# Reshaping a minibinder against BacB

The starting design is an 87-residue minibinder that rests its third and fourth helices against BacB, a protein from Bacillota. All structures here are computed, as is every verdict on whether binding rises, falls or holds; nothing is measured.

Target sequence: MDKQQELLDLLSKAYNDPKINEYEGLKDKLFECAKRLTTNETNIGEVCYKLSTINSEYLARHHFEMPKSIIELQKFVTKEGQKYRGWASIGIWS

Starting design: SHLDLMADDLARVLFADGEKYIKADEFVEKALKVVKKYAKYVDAEEIEDLARKGAEVYQEINGDFIDIDQLMDQVYPVVRVLKEEAQ

On binder helix 3, Leu50, Lys53 and Val57 gather around Phe64 in a target loop, while Tyr58 hydrogen-bonds to target Ser56 and Gln74. On helix 4, the binder's own Gln74 bonds to the same pair, Val78 and Val81 cover target Ala60, and Asp73, Arg80 and Glu84 form salt bridges.

Each mutant is made from and compared with the template, the best design so far.

## Tyr58 to Asp, Val78 to Ala

What do smaller side chains on helices 3 and 4 do?

Prediction: Affinity decreases sharply. No reliable pose emerges, but Asp probably cannot reach the tyrosine's hydrogen-bond partners, and Ala offers target Ala60 less surface.

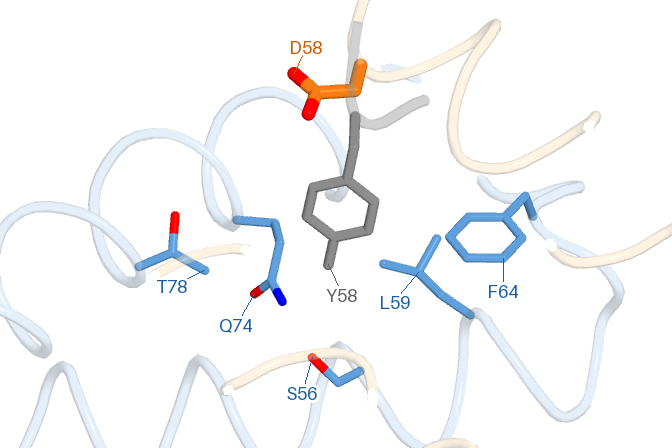
Tyr58 to Asp, with the old side chain gray, the new one orange, and target residues including Ser56 and Gln74 blue. In every panel, a dashed line is a polar contact in that particular model; a bond that most other predictions lack is treated as absent in the text.

## Gly54 to Tyr, Glu60 to Trp

How does helix 3 take two aromatic rings?

Prediction: There is a large decrease in affinity. The original residues only graze target Phe64 and Ile71, respectively. Rings may crowd those spots, though the mutant's placement is too uncertain to tell.

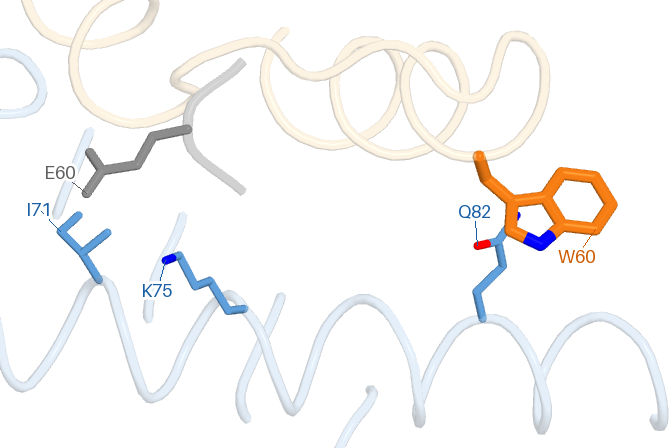
Glu60 to Trp, overlaid on the template's pose near target Ile71 and Lys75.

## Arg80 to Glu, Val81 to Ala

What if helix 4 has one charge reversed and one side chain trimmed?

Prediction: Affinity decreases. Arg80 pairs with target Glu57, which Glu would likely repel, and Ala should cover target Ala60 and Arg61 less well than Val. No dependable pose confirms either idea.

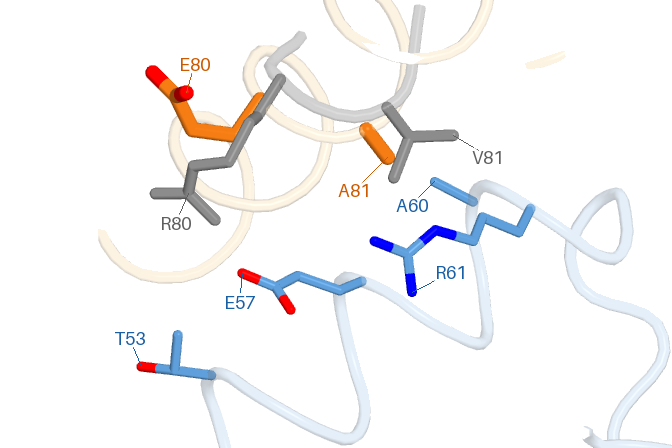
Arg80 to Glu and Val81 to Ala, beside target Glu57, Ala60 and Arg61.

## Lys53 to Phe, Val78 to Arg

What follows when helix 3 loses a positive charge and helix 4 gains one?

Prediction: Affinity falls steeply. Lys53 lies against target His63 and Phe64, and Val78 against target Ala60. The mutant's pose is unresolved, but that small nonpolar contact seems a poor home for arginine.

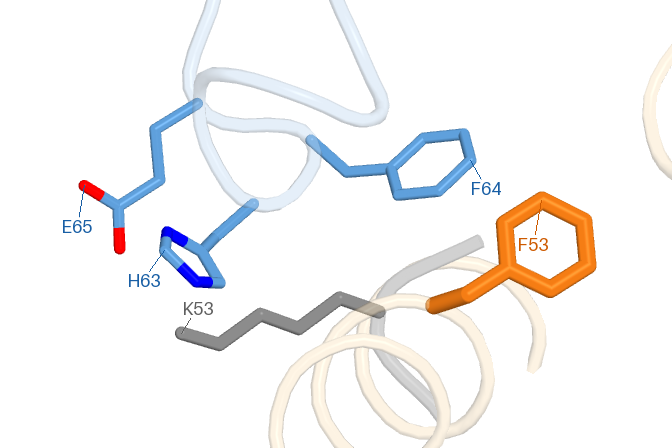
Lys53 to Phe, overlaid on the template's pose by target His63, Phe64 and Glu65.

## Tyr58 to Gly, Gln74 to Ala, Glu84 to Met

What comes of removing three polar groups?

Prediction: A large drop in affinity follows, with no trustworthy pose. The new residues cannot reproduce the side-chain hydrogen bonds to target Ser56 and Gln74 or the salt bridge to target Arg61. Glycine may also loosen helix 3.

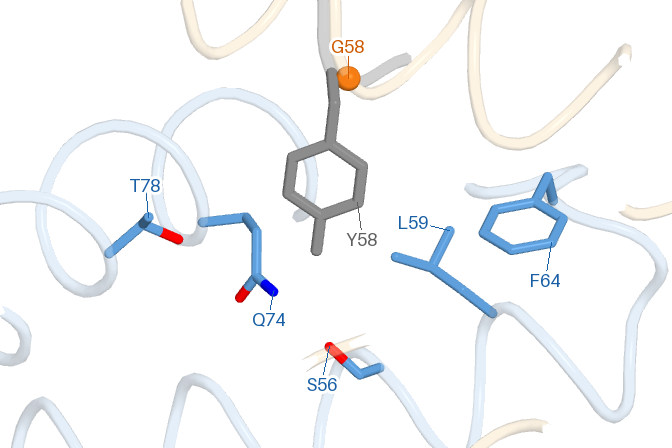
Tyr58 to Gly, with target Ser56, Phe64 and Gln74.

## Val57 to Met, Tyr58 to Ser, Val81 to Phe

Does redistributing bulk across both helices matter?

Prediction: Affinity goes down. Met57 reaches target Leu59 as well as Phe64, but Ser58 makes no lasting contact. Phe81 loses valine's contact with target Glu57, and the salt bridge from Glu84 disappears. These losses may outweigh the added packing.

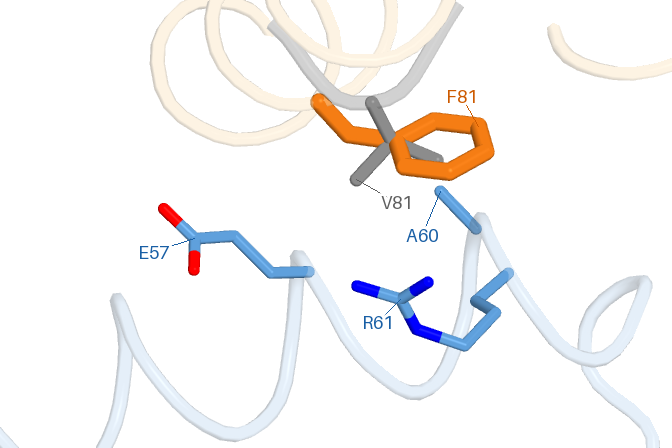
Val81 to Phe, facing target Glu57, Ala60 and Arg61.

## Lys53 to Trp, Val81 to Tyr

What about a large aromatic on each helix?

Prediction: Affinity decreases greatly. The mutant cannot be placed with confidence. Rigid rings may fit poorly where Lys53 meets the target loop and Val81 nestles against target Glu57, Ala60 and Arg61.

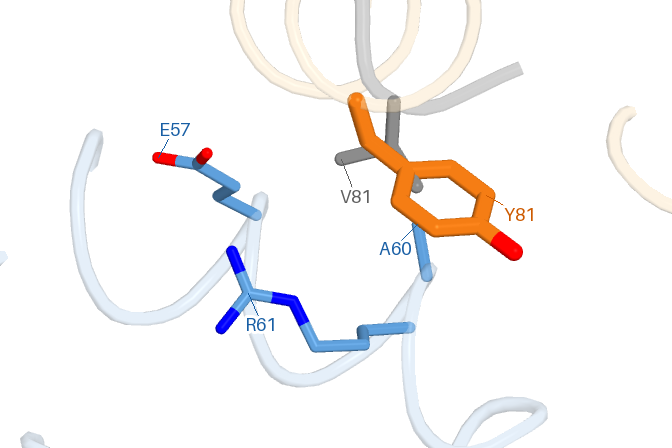
Val81 to Tyr, with target Glu57, Ala60 and Arg61.

## Gly54 to Ile, Tyr58 to Arg, Gln70 to Met

How do two nonpolar residues and a new charge fare?

Prediction: Affinity is much lower, and the pose uncertain. Met cannot replace the hydrogen bond from Gln70 to target Thr78, while Ile and Arg may bring unwelcome bulk and charge near target Phe64.

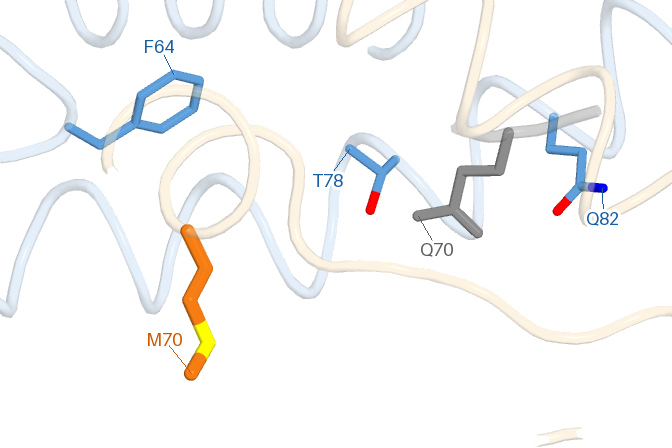
Gln70 to Met, overlaid on the template's pose near target Thr78 and Gln82.

## Phe15 to Tyr, Val57 to Thr, Tyr58 to Met

What happens with one substitution on helix 1 and two on helix 3?

Prediction: Affinity increases greatly, and this mutant becomes the template. Position 15 still makes no steady target contact, and Thr57 stays against target Phe64. Met58 gives up the tyrosine's hydrogen bonds and only brushes that ring.

Elsewhere, binder Lys53, Glu60 and Gln74 gain packing against target Glu65, Ile71 and Thr78, respectively, although the Gln74 bond to target Ser56 and the Glu84 salt bridge vanish. Flexible methionine may let the helices settle differently, but no substitution can be credited alone.

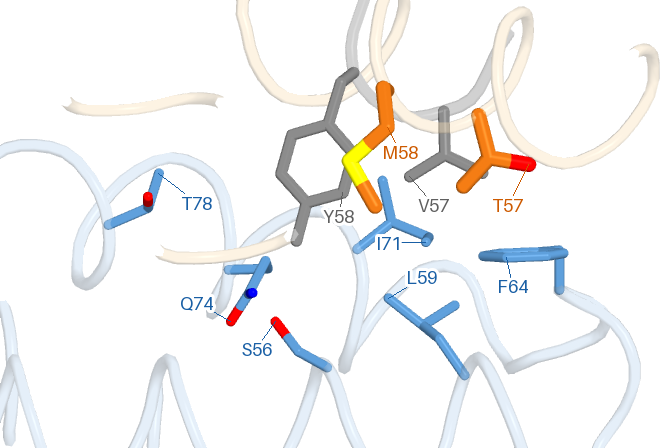
Tyr58 to Met and Val57 to Thr, among target Leu59, Phe64, Ile71 and Gln74.

## Gln70 to Ile, Pro77 to Leu

How does helix 4 respond to two branched, nonpolar residues?

Prediction: Affinity increases, making this the new template. Position 70 shifts from target Thr78 and Lys79 to Gln82, and position 77 from target Thr53 and Ser56 to Ser56 and Glu57. Binder Gln74 trades its hydrogen bond with target Gln74 for bonds to target Ser56, backbone included. Proline strains helices, so its removal may help.

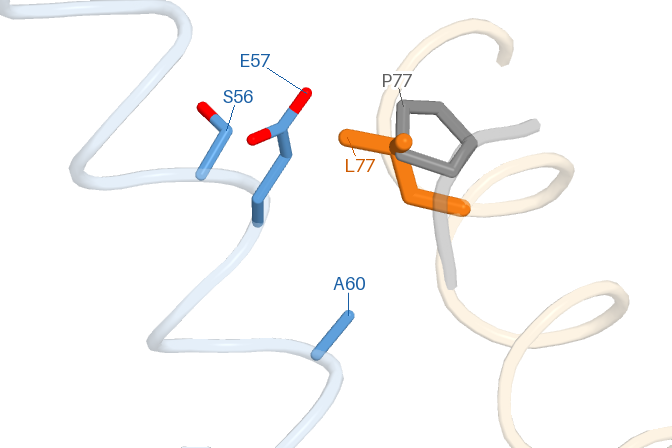
Pro77 to Leu near target Ser56 and Glu57, with the old binder overlaid on the new pose.

## Lys53 to Phe, Glu60 to Asp, Val81 to Asn

What do a ring, a shorter acid and an amide do together?

Prediction: Affinity drops sharply, leaving no reliable pose. Phe cannot keep the salt bridge Lys53 now makes with target Glu65. Asp may fall short of target Ile71, and polar Asn seems ill suited to target Ala60.

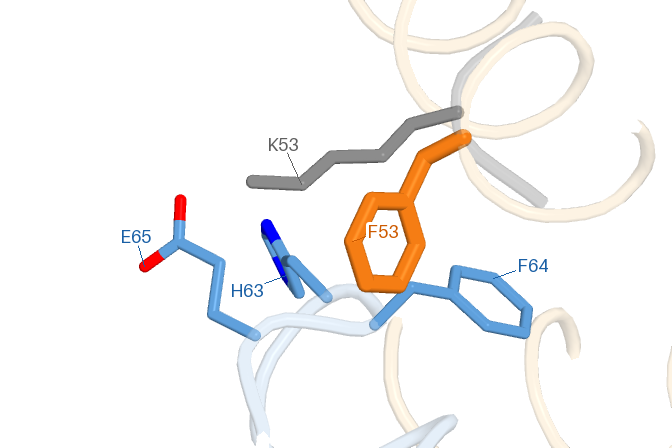
Lys53 to Phe, superposed on the template's pose beside target Phe64 and Glu65.

## Gly54, Ile61 and Asn62 to Tyr

What is the effect of three tyrosines on helix 3?

Prediction: The decrease in affinity is large. Ile61 fits against target Ile71 and Gln74, while Gly54 and Asn62 skim the target's surface. The rings may overfill this face, though their placement is unknown.

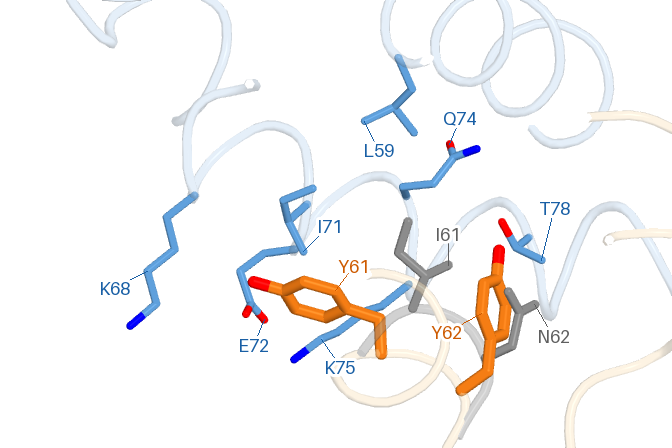
Ile61 to Tyr and Asn62 to Tyr, overlaid on the template's pose near target Ile71, Gln74 and Thr78.

## Leu50 to Ile, Gln74 to Leu

What if an isomer swap on helix 3 accompanies a nonpolar substitution on helix 4?

Prediction: Affinity decreases steeply. Ile50 keeps target His63 and adds Phe64. Leu74 still touches target Phe64 but, lacking an amide, loses the hydrogen bonds to target Ser56, which is the likelier cause.

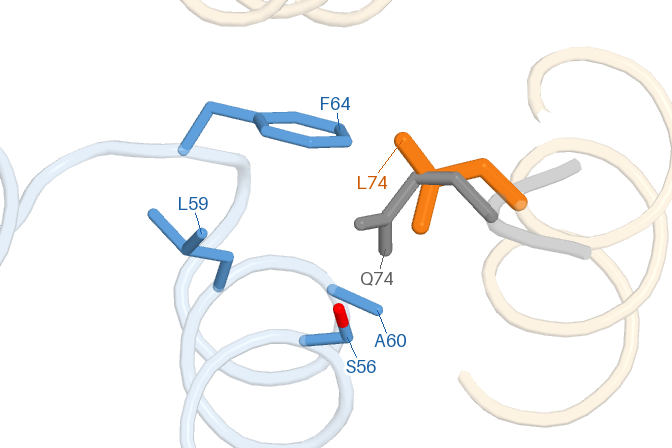
Binder Gln74 to Leu, with target Ser56 and Phe64.

## Lys53 to His, Asp73 to Gln

Does exchanging two charged residues for polar ones matter?

Prediction: Affinity is about the same, so the template stays. His53 preserves the packing against target Phe64 and Glu65, with a hydrogen bond replacing the salt bridge. Gln73 loses the salt bridge to target Arg85, suggesting that neither ion pair is essential.

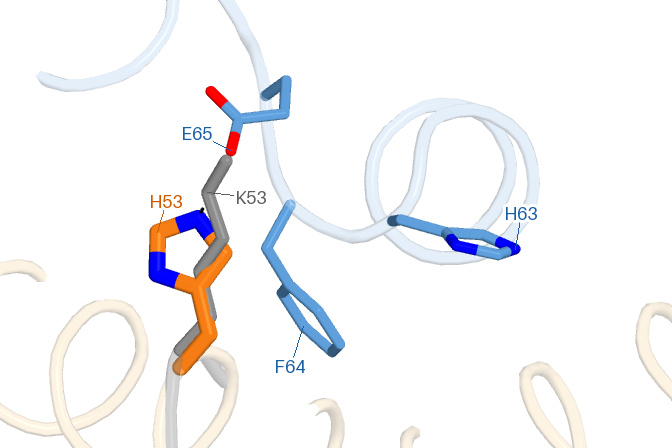
Lys53 to His, beside target His63, Phe64 and Glu65.

## Lys20 to Arg, Glu48 to Lys, Glu56 to Lys

How does a more positive binder fare?

Prediction: Affinity holds roughly steady, and the template is kept. Arg20, in a loop, just reaches target Gln82. Positions 48 and 56 on helix 3 have no lasting target contact before or after, which probably explains their tolerance.

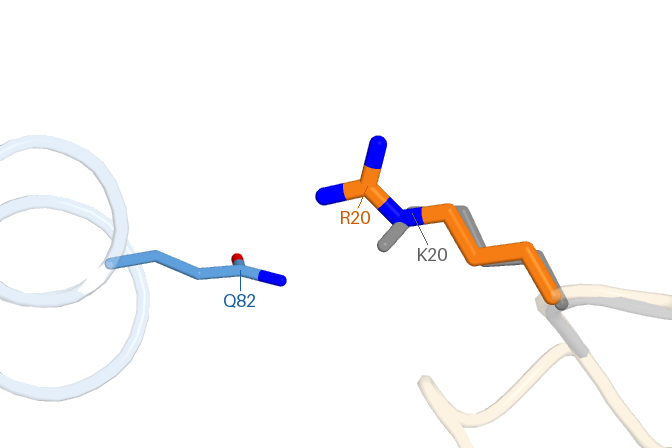
Lys20 to Arg, near target Gln82.

## Gly54 to Trp, Val81 to Phe

What happens when a small residue on each helix turns aromatic?

Prediction: Affinity falls a long way. Trp54 presses against target Phe64, which glycine hardly touches, and Phe81 adds target Glu57 to its contacts. Binder Gln74 loses its packing against target Ser56, but the contacts do not clearly explain so large a drop.

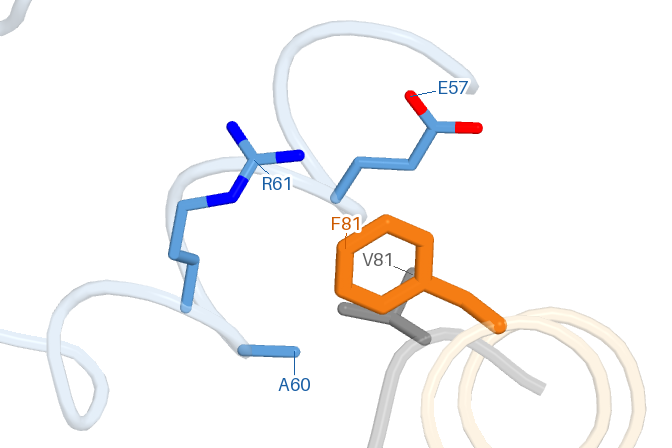
Val81 to Phe near target Glu57, Ala60 and Arg61, with the old binder overlaid on the new pose.

## Lys53 to Tyr, Leu77 to His

How about a polar ring on each helix?

Prediction: A large decrease in affinity results, with no clear pose. Tyr removes the charge facing target Glu65 and adds bulk, while His may not match leucine's fit against target Ser56 and Glu57.

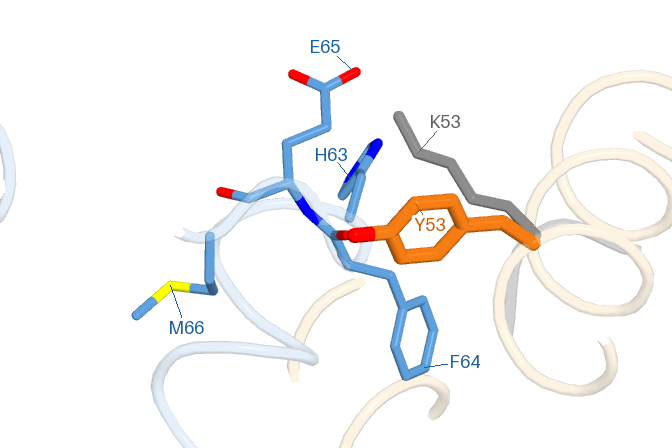
Lys53 to Tyr, overlaid on the template's pose by target His63, Phe64 and Glu65.

## Ile70 to Gln, Leu77 to Ile

What if helix 4 regains its glutamine and swaps leucine for its isomer?

Prediction: Affinity decreases. Gln70 hydrogen-bonds to target Gln82 instead of packing against it, and rests on target Thr78. Ile77 keeps leucine's partners. Elsewhere, binder Ile61 loses target Ile71 and binder Glu85 its bond to target His63, perhaps reflecting a small shift in seating.

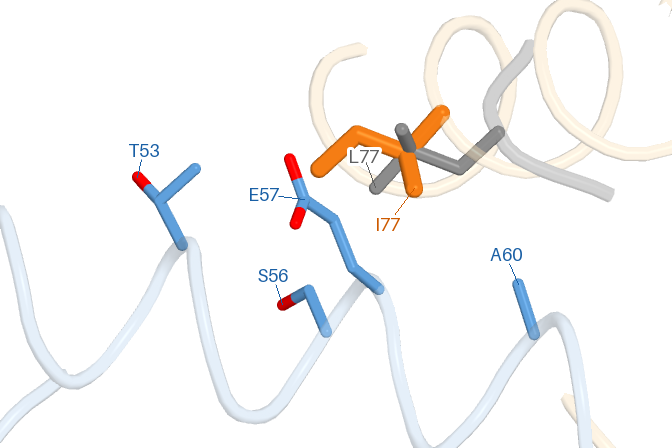
Leu77 to Ile, with target Ser56, Glu57 and Ala60.

## What BacB wants from a binder

The best design carries Phe15 to Tyr, Val57 to Thr, Tyr58 to Met, Gln70 to Ile and Pro77 to Leu. Its predicted affinity is far above the starting design's, and its interface is modelled with confidence.

Final design: SHLDLMADDLARVLYADGEKYIKADEFVEKALKVVKKYAKYVDAEEIEDLARKGAETMQEINGDFIDIDILMDQVYLVVRVLKEEAQ

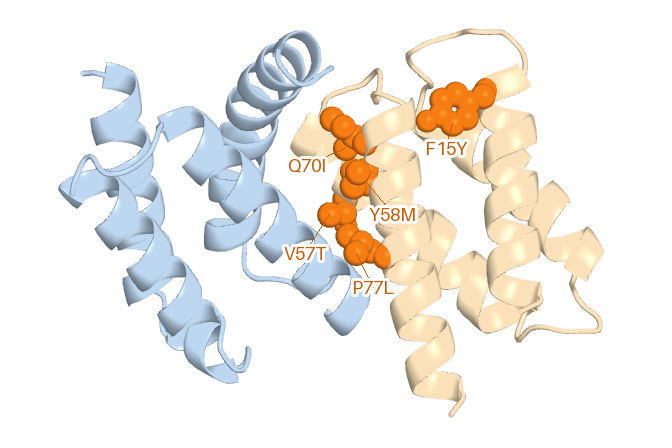
The final complex, with the target pale blue, the binder pale orange and the substituted side chains as orange spheres.

On helix 4, the predictions favor a glutamine at 74, hydrogen-bonded to target Ser56 and flanked by nonpolar side chains. Ile70 meets target Gln82, Leu77 meets target Ser56 and Glu57, and compact valines at 78 and 81 cover target Ala60.

On helix 3, they favor modest bulk around target Phe64, with Gly54, Thr57 and a flexible Met58. Position 53 suits Lys or His, either of which can bond to target Glu65, while Ile61 supplies nonpolar packing against target Ile71.

They disfavor large residues at 54, Phe, Tyr or Trp at 53, loss of the amide at 74, and every replacement tried for Val78 or Val81. Each of those substitutions comes with others, so these are patterns across mutants rather than isolated effects.